# Side-chain requirements of a nanobody against an HD domain-containing protein

The site considered here, on an HD domain-containing protein from Campylobacterota, poses a mixed chemical problem. Its helices present aliphatic side chains among polar ones, while an adjoining loop offers serine, asparagine and exposed backbone. A binder must cover the nonpolar surface while compensating the polar groups for the water they lose. All structures and outcomes below are computed, and none rests on a binding measurement.

The target sequence, which may be one domain of the protein, is: MKQFKYKNLITKIRTEFKIDYYGDHGINHWQRVYENTQNLASYYNIESEVFELFALLHDSKRENENIDKYHGKRAAIFIQELLDNNEISLNSEDAQRLIYACANHTHSDTKDPLFSDIIVQICFDSDRLDIGRVGCDIDIKYLATSYAKSLKSI

The starting nanobody (VHH) is: DVQLVESGGGLVQAGGSLRLSCAASGFTFSSSQMYWGRQAPGKGREWVSDIYANGGTTYYASSVKGRFTISRDNAKNTLYLQMNNLKPEDTALYYCVKWFFNVEGGLLDVWGQGTQVTVSS

The two are predicted to dock like this:
């Protein structure tokens, strides 16, 4: 199990977190999403700081455990604040990947060029592969990477 | 209206130096993360170097690290790229870039018109 490196960020997220820290969208979900990013990234031989930050931040601004239409956009605004305050540091390409992935993790916009970015696609699939935590099976059509699709097609 | 105007390009021998400038207007430059990108002939755009608003945090592509230095002057709304020990593979059109997230429009970026750097062997 790979441990999170951003200890101060986790404390900040927890302090502001509005739902159950140990619930369906809390720390255990973030950990499984991070592990999924590492498994998918290993297949594509990719390393990125975006993966851990996506895992920690994509649901960080949820207000409930059910339908929460705007939580991705609230996470994206939060990421911009963290960057502006130097609480996290990324080059502009990775910052844009992180913001886009969090803003759009619940609904894909295939028109943006970042949709085809492999780091972004790994982030999407890593979250979607954790759907079983709420008793659902993943619909393969919502997976972005061919590797994730291949894991579920059988 | 965001405007970015690059200057300082030119023809230089391998091993030489150039300093690029980007004059920025139409946004709060002092609160914006900025970067330089480049596009070599027949190739896609490549991220080169990044700088945070306070000037304290910088990033470099591996191909330029140790040779290029990004800096900014927030009082003059100007971004800089000092390029030393230039190589023919550095030949490209160089752009400064401003980006931001808008809740309704998503990620948006503005590129300047670019300044040409040509490095002869």
């Amino acid at each position: 199990m790979k441990q999170f490196k951003y200890k101060n960020l986790i404390t900040k997220i927890r302090t502001e977190f509005k739902i159950d820290y140990y619930g369906d969208h809390g720390i255990n979900h973030w950990q499984r999403v991070y592990e999924n990013t590492q498994n998918l990234a290993s297949y594509y031989n990719i390393e990125s700081e975006v993966f851990e930050l996506f895992a920690l931040l994509h649901d960080s601004k949820r207000e409930n455990e059910n339908i929460d239409k705007y939580h991705g956009k609230r996470a994206a605004i939060f990421i911009q604040e963290l960057l502006d305050n130097n609480e996290i540091s990324l080059n502009s390409e990775d910052a844009q990947r992180l913001i886009y992935a969090c803003a759009n993790h619940t609904h894909s916009d295939t028109k943006d060029p970042l949709f085809s970015d492999i780091i972004v696609q790994i982030c999407f699939d890593s979250d979607r592969l954790d759907i079983g935590r709420v008793g659902c099976d993943i619909d393969i059509k919502y997976l972005a990477t061919s590797y994730a699709k291949s894991l579920k097609s059988i | 209206d965001v405007q970015l105007v690059e200057s300082g390009g030119g023809l230089v021998q391998a091993g030489g130096s150039l300093r690029l400038s980007c004059a920025a207007s139409g946004f709060t430059f002092s609160s914006s993360q900025m970067y330089w990108g480049r596009q070599a002939p027949g190739k896609g755009r490549e991220w080169v170097s990044d700088i945070y608003a306070n000037g304290g945090t910088t990033y470099y592509a591996s191909s330029v690290k140790g040779r290029f230095t990004i800096s900014r002057d927030n009082a003059k709304n100007t971004l800089y790229l000092q390029m030393n020990n230039l190589k023919p593979e550095d030949t490209a059109l160089y752009y400064c870039v401003k980006w931001f997230f808008n809740v309704e429009g998503g990620l948006l970026d503005v590129w300047g018109q670019g300044t040409q750097v040509t490095v002869s062997s």

Residues are numbered sequentially along each chain, not by an antibody scheme, and CDR1 to CDR3 are the nanobody's binding loops. Each trial makes one change to the baseline, meaning the best design so far.

## 1. Q33W

Computationally, the binder carrying Q33W binds far less favorably than the baseline. Gln33, in CDR1, hydrogen-bonds to target Ser92 and the backbone of target Leu90. With tryptophan there, no reliable binding pose emerges. Its rigid ring is plausibly too bulky to meet these polar groups as a flexible amide does, and Gln33 is kept.

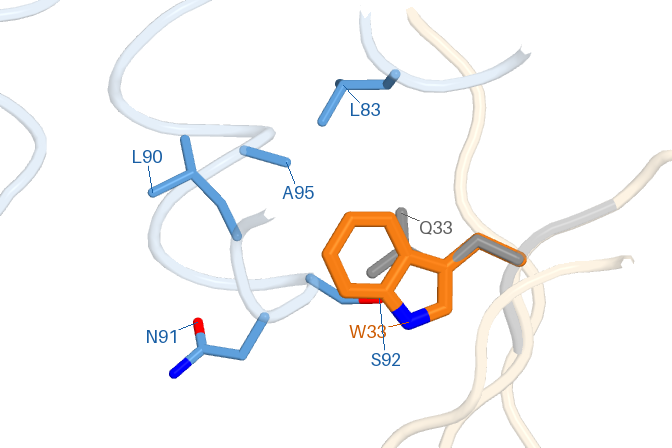
Q33W is laid onto the baseline pose near target Leu90 and Ser92, with the old side chain gray, the new one orange and target residues blue. Throughout, dashed lines are the polar contacts of just the one model drawn; the text follows the consensus of the predictions, so the two can differ.

## 2. Q33A

The Q33A variant is predicted to bind the target far worse. Alanine cannot make the hydrogen bonds that Gln33 offers target Leu90 and Ser92, and the complex cannot be modelled with confidence. Since both shrinking and enlarging the residue are costly, the amide itself appears to matter. The baseline is unchanged.

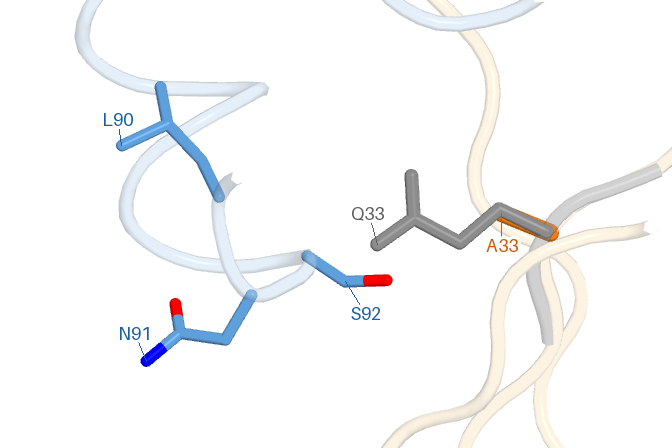
Q33A is laid onto the baseline pose beside target Leu90, Asn91 and Ser92.

## 3. W99Y

On the prediction, the W99Y variant probably binds much less strongly. Trp99, in CDR3, hydrogen-bonds to target Ser92 and lies against Ser92, Ala95, Gln96 and Ile99. Tyrosine is also an aromatic hydrogen-bond donor, yet the variant has no dependable pose. Its smaller ring and differently placed donor may be unable to serve both roles, so Trp99 stays.

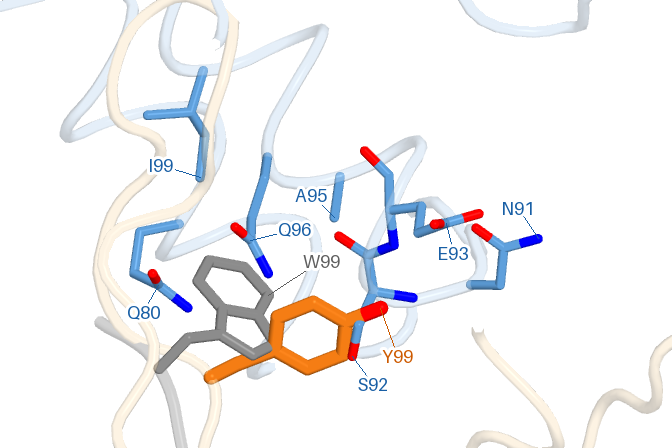
W99Y is overlaid on the baseline pose among target Ser92, Ala95, Gln96 and Ile99.

## 4. F101Y

Computationally, the binder carrying F101Y binds more favorably than the baseline. Phe101, in CDR3, rests on target Ala76, Ile99 and Ala103. Tyr101 keeps these contacts, adds target Ile77, and hydrogen-bonds through its own backbone to target Gln80. The hydroxyl has no identified partner, so the gain may come from a better seating of the ring and its backbone on the helices. F101Y is carried forward.

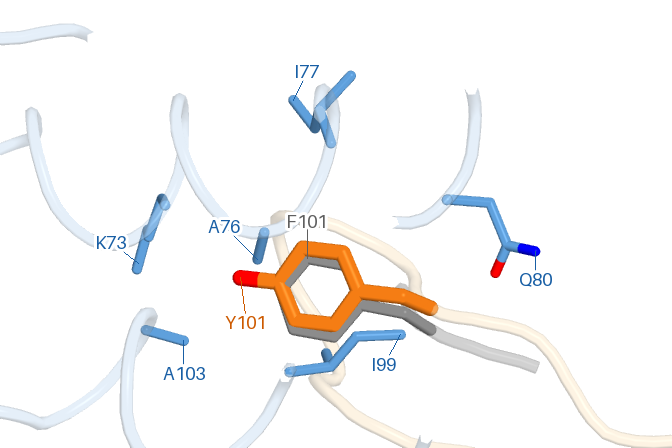
F101Y is shown with target Ala76, Ile77, Gln80, Ile99 and Ala103.

## 5. G105P

The G105P variant is expected to bind the target far worse. Gly105, in CDR3, has no persistent target contact, and the proline variant cannot be placed reliably, so contacts do not explain the result. The loop may need a backbone conformation that glycine allows and proline forbids. Gly105 is retained.

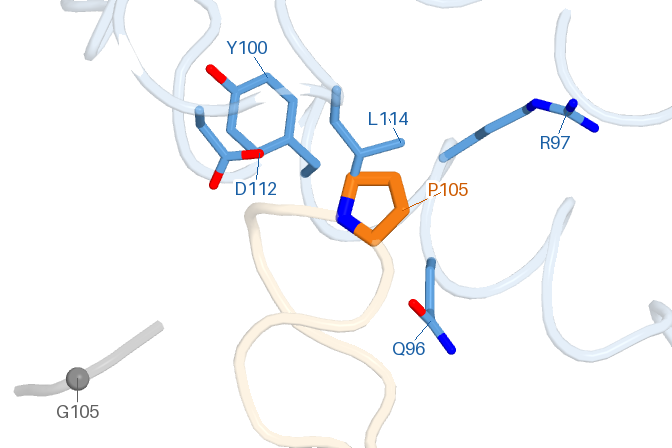
G105P is laid onto the baseline pose with target Gln96, Tyr100 and Leu114.

## 6. W99F

The W99F variant probably binds much less strongly, as modelled. Phenylalanine lacks the indole NH available to target Ser92 and offers less surface to target Ala95, Gln96 and Ile99. No convincing pose is found. Together with W99Y, this suggests that aromatic character alone is insufficient, and tryptophan remains.

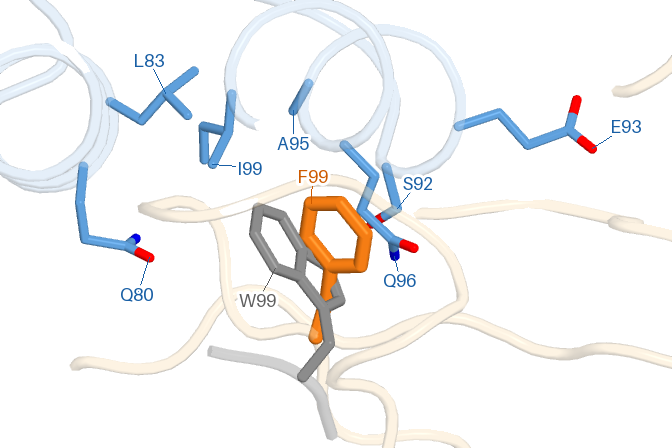
W99F is overlaid on the baseline pose beside target Ser92, Ala95, Gln96 and Ile99.

## 7. L107H

In the computation, the binder carrying L107H compares very unfavorably with the baseline. Leu107, in CDR3, sits against target Gln96, Ile99 and Tyr100, whereas the histidine variant's placement is uncertain. A flat, polar imidazole is presumably a poor substitute for an aliphatic group on this partly hydrophobic surface. The change is dropped.

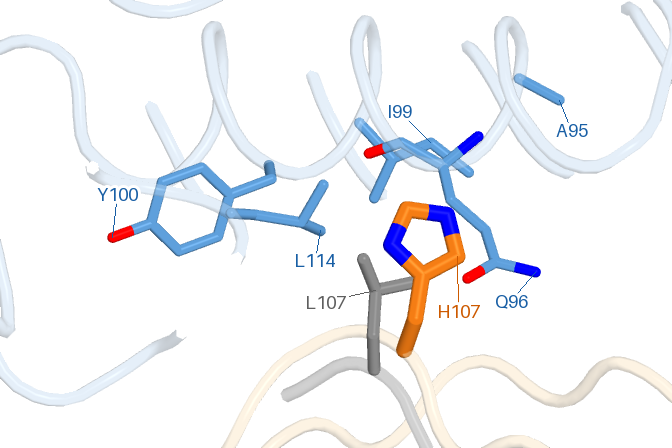
L107H is laid onto the baseline pose near target Gln96, Ile99 and Tyr100.

## 8. F100W

The F100W variant is predicted to bind the target better. This CDR3 residue only grazes target Gln80, whether it is phenylalanine or tryptophan. Elsewhere, binder Tyr52 exchanges its packing against target Asn86 for packing against Leu90. Direct contacts do not account for the gain, although the larger ring might support the shape of the binding loops. F100W joins the baseline.

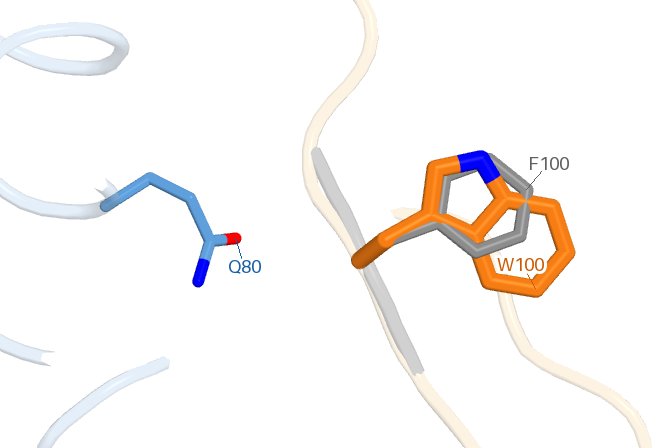
F100W is shown beside target Gln80.

## 9. Q33S

By prediction, the Q33S variant probably binds less strongly. Ser33 makes no lasting target contact, giving up the hydrogen bonds to target Leu90 and Ser92. Binder Tyr52 also loses its packing against target Ser89, while binder Asn54 gains a hydrogen bond to the backbone of target Asp84. Serine is polar but seems too short to replace glutamine, which is kept.

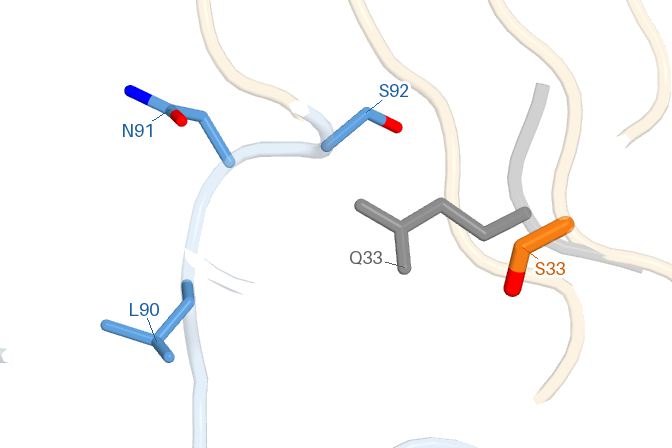
Q33S is shown with target Leu90, Asn91 and Ser92.

## 10. N54L

Computationally, the binder carrying N54L binds far less favorably than the baseline. Asn54, in CDR2, makes only marginal contact with target Asn86, yet the leucine variant yields no trustworthy pose. So light a contact hardly explains the loss. Asparagine may suit the loop's turn or its polar surroundings better, and it stays.

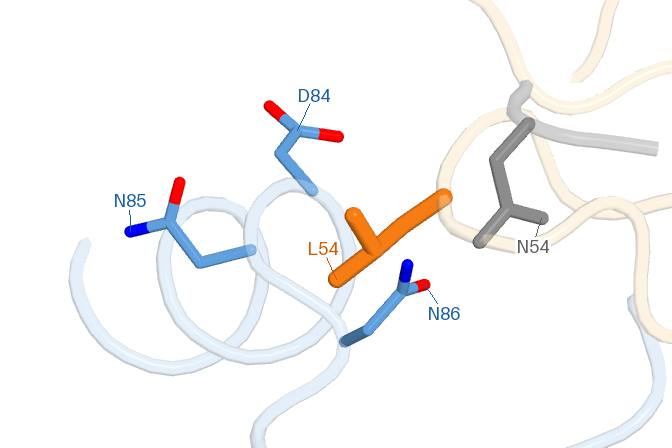
N54L is overlaid on the baseline pose near target Asp84, Asn85 and Asn86.

## 11. Y52N

The Y52N variant is modelled as binding the target better. Tyr52, in CDR2, lies against target Ser89 and Leu90 and hydrogen-bonds to the Leu90 backbone. Asn52 instead hydrogen-bonds to target Asn86. Binder Asn54 now packs against Asn86 and bonds to it through its own backbone, and binder Thr57 meets target Ser89, although Gln33 loses its bond to target Ser92. The smaller residue plausibly lets CDR2 settle against the target loop, so that its neighbors more than repay the lost contacts. Y52N is carried forward.

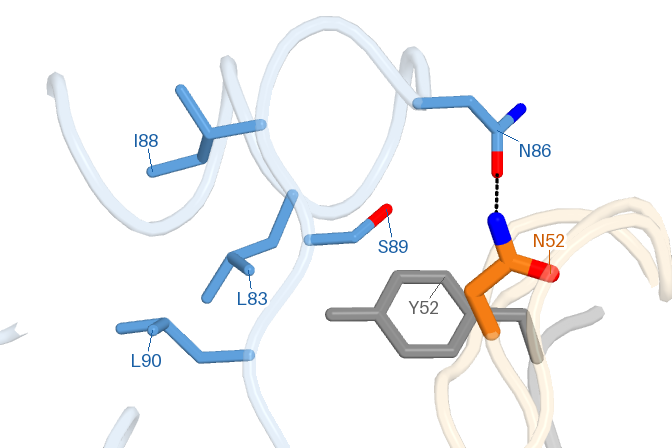
Y52N is shown with target Asn86, Ser89 and Leu90.

## 12. Q33A with Asn52 present

On this baseline, the Q33A variant is predicted to bind much less strongly. Ala33 gives up the remaining hydrogen bond of Gln33, to the backbone of target Leu90. Binder Asp50 also loses its packing against target Asn91 and a hydrogen bond to Ser92, and the backbone of binder Asn54 releases target Asn86. Gln33 therefore seems to hold a wider polar network in register, and it is retained.

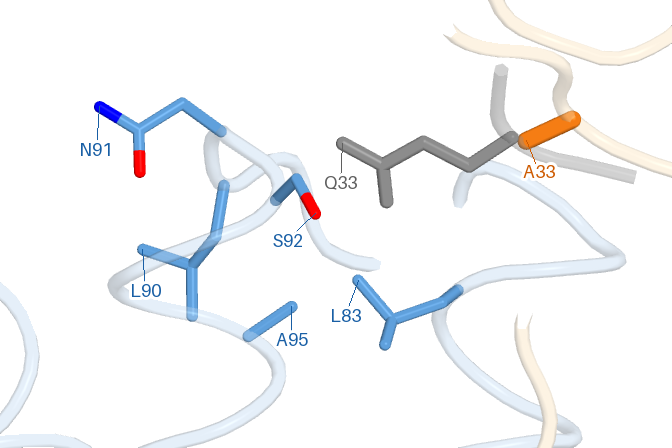
Q33A is shown among target Leu83, Leu90, Asn91, Ser92 and Ala95.

## 13. W99Q

The binder carrying W99Q is computed to bind far less favorably than the baseline. Glutamine could in principle donate a hydrogen bond to target Ser92, but it lacks the broad face that Trp99 lays against target Ala95, Gln96 and Ile99. No well-defined pose results. The position appears to need the whole indole, and the baseline stands.

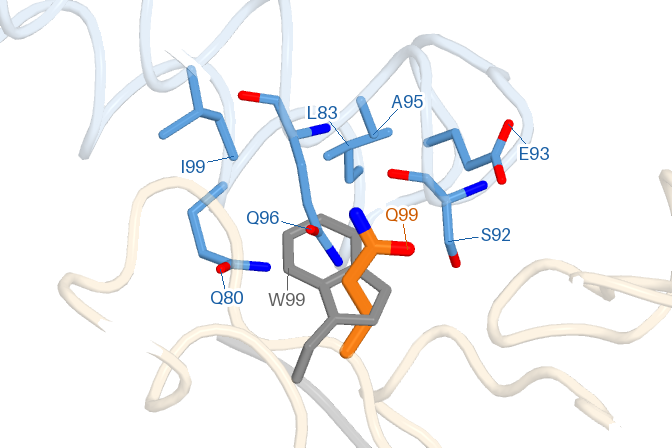
W99Q is laid onto the baseline pose among target Ser92, Ala95, Gln96 and Ile99.

## 14. W100I

The W100I variant is predicted to bind the target worse. Ile100 brushes target Gln80 as lightly as Trp100 does, but binder Asn54 loses its backbone hydrogen bond to target Asn86, and binder Thr57 no longer rests on target Ser89. These shifts in CDR2 are consistent with an indirect, structural role for Trp100, which is kept.

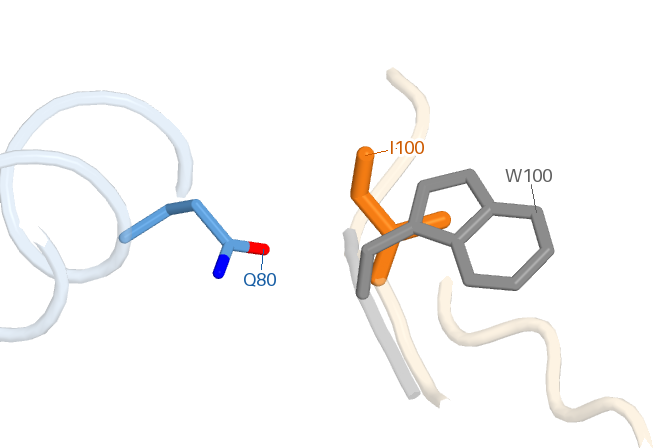
W100I is shown beside target Gln80.

## 15. Y59S

As modelled, the Y59S variant probably binds much less strongly. Tyr59, in CDR2, covers target Ser89, Leu90 and Asn91 and hydrogen-bonds to the backbone of Ser89 and Leu90. Ser59 scarcely reaches Asn91. Binder Asn54 loses its contacts with target Asn86, and binder Thr57 trades packing for a hydrogen bond to Ser89. A hydroxyl apparently does little here without the ring that carries it to the target loop, so Tyr59 stays.

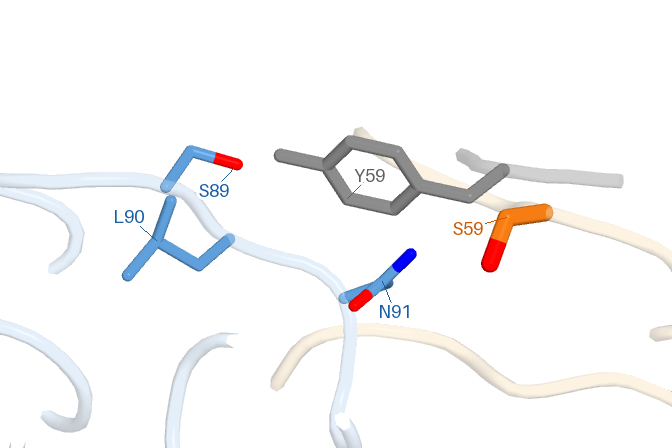
Y59S is shown with target Ser89, Leu90 and Asn91.

## 16. W100T

Computationally, the binder carrying W100T binds less favorably than the baseline. Thr100 keeps the same glancing contact with target Gln80, so the contacts leave the loss unexplained. Threonine and isoleucine differ in polarity but are both smaller than tryptophan and β-branched, which suggests that size or shape matters here. Trp100 remains.

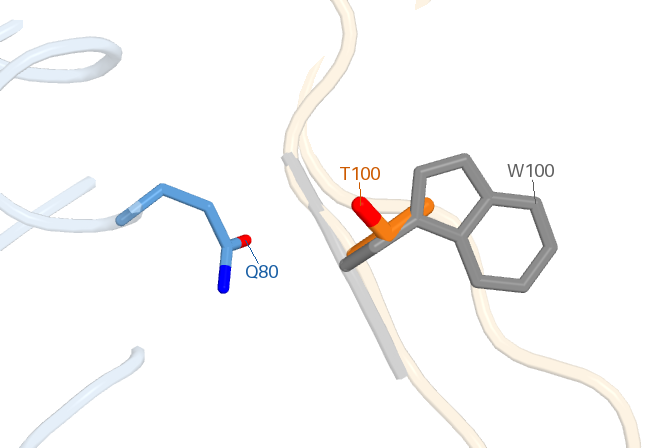
W100T is shown beside target Gln80.

## 17. Y59D

The Y59D variant is expected to bind the target far worse. It removes the ring and hydroxyl with which Tyr59 engages target Ser89, Leu90 and Asn91, and its binding geometry is unresolved. Like serine, aspartate is probably too short, and its charge may be unwelcome near backbone carbonyls. The change is not adopted.

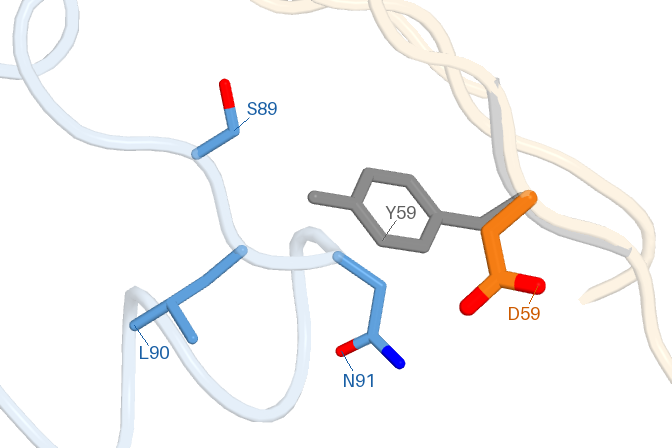
Y59D is overlaid on the baseline pose near target Ser89, Leu90 and Asn91.

## 18. D50R

The prediction is that the D50R variant probably binds much less strongly. Asp50, in CDR2, fits against target Asn91 and Ser92 and hydrogen-bonds to both the backbone and side chain of Ser92. The arginine variant has no credible pose. Replacing a compact acceptor with a long, positively charged donor likely breaks these bonds and crowds the site. Asp50 is kept.

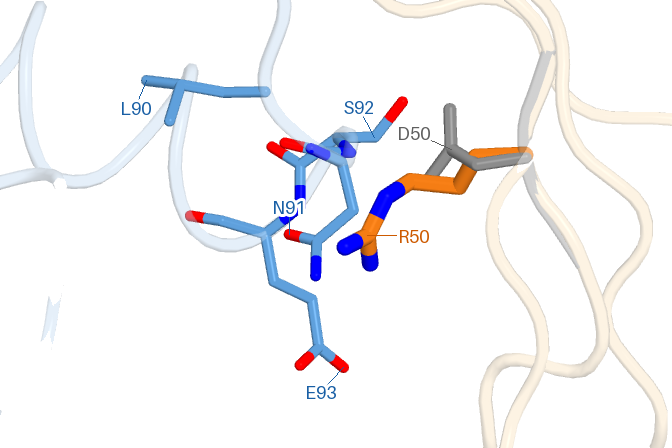
D50R is laid onto the baseline pose beside target Asn91, Ser92 and Glu93.

## The best design and what the target favors

The best design combines F101Y, F100W and Y52N. It is predicted to bind far better than the starting nanobody, and its interface is modelled with confidence.

Its sequence is: DVQLVESGGGLVQAGGSLRLSCAASGFTFSSSQMYWGRQAPGKGREWVSDINANGGTTYYASSVKGRFTISRDNAKNTLYLQMNNLKPEDTALYYCVKWWYNVEGGLLDVWGQGTQVTVSS

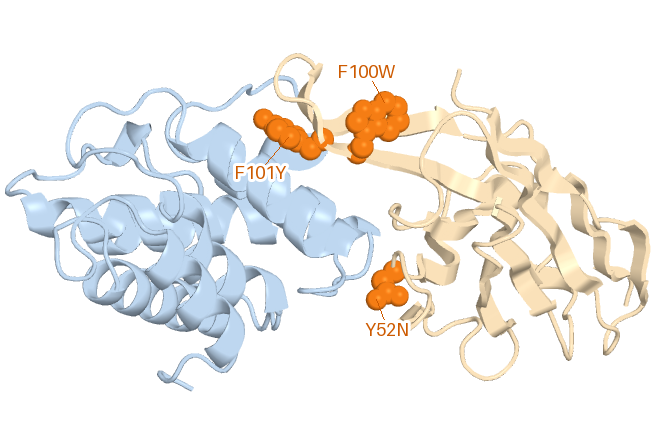
The whole final complex is shown with the target pale blue, the binder pale orange and the side chains changed by Y52N, F100W and F101Y as orange spheres.

Along the target loop and the adjacent Ser92, the predictions favor polar groups with suitable reach. The binder's Gln33 extends to the target's Leu90 backbone, its compact Asp50 accepts hydrogen bonds from Ser92, and its Tyr59 spans target Ser89 to Asn91. Asparagine is preferred to tyrosine at binder position 52, where it joins the backbones of Ala53 and Asn54 in engaging target Asn86. Binder Tyr35, Trp47 and Thr57 add packing nearby, but no trial varies them.

On the helices, the predictions favor broad aromatic and aliphatic surfaces from CDR3. Binder Trp99, Tyr101 and Leu107 converge on target Ile99, with Trp99 also bonding to Ser92, while binder Val103 rests on target Ile77. Tryptophan is also preferred at binder position 100, despite little direct contact.

The predictions argue against shortening the binder's Gln33 or Tyr59, placing bulky residues at 33 or 50, replacing Trp99 or Trp100 with smaller side chains, and putting histidine at 107. Leucine at 54 and proline at 105 are also disfavored, so a residue with little target contact cannot be assumed free to change.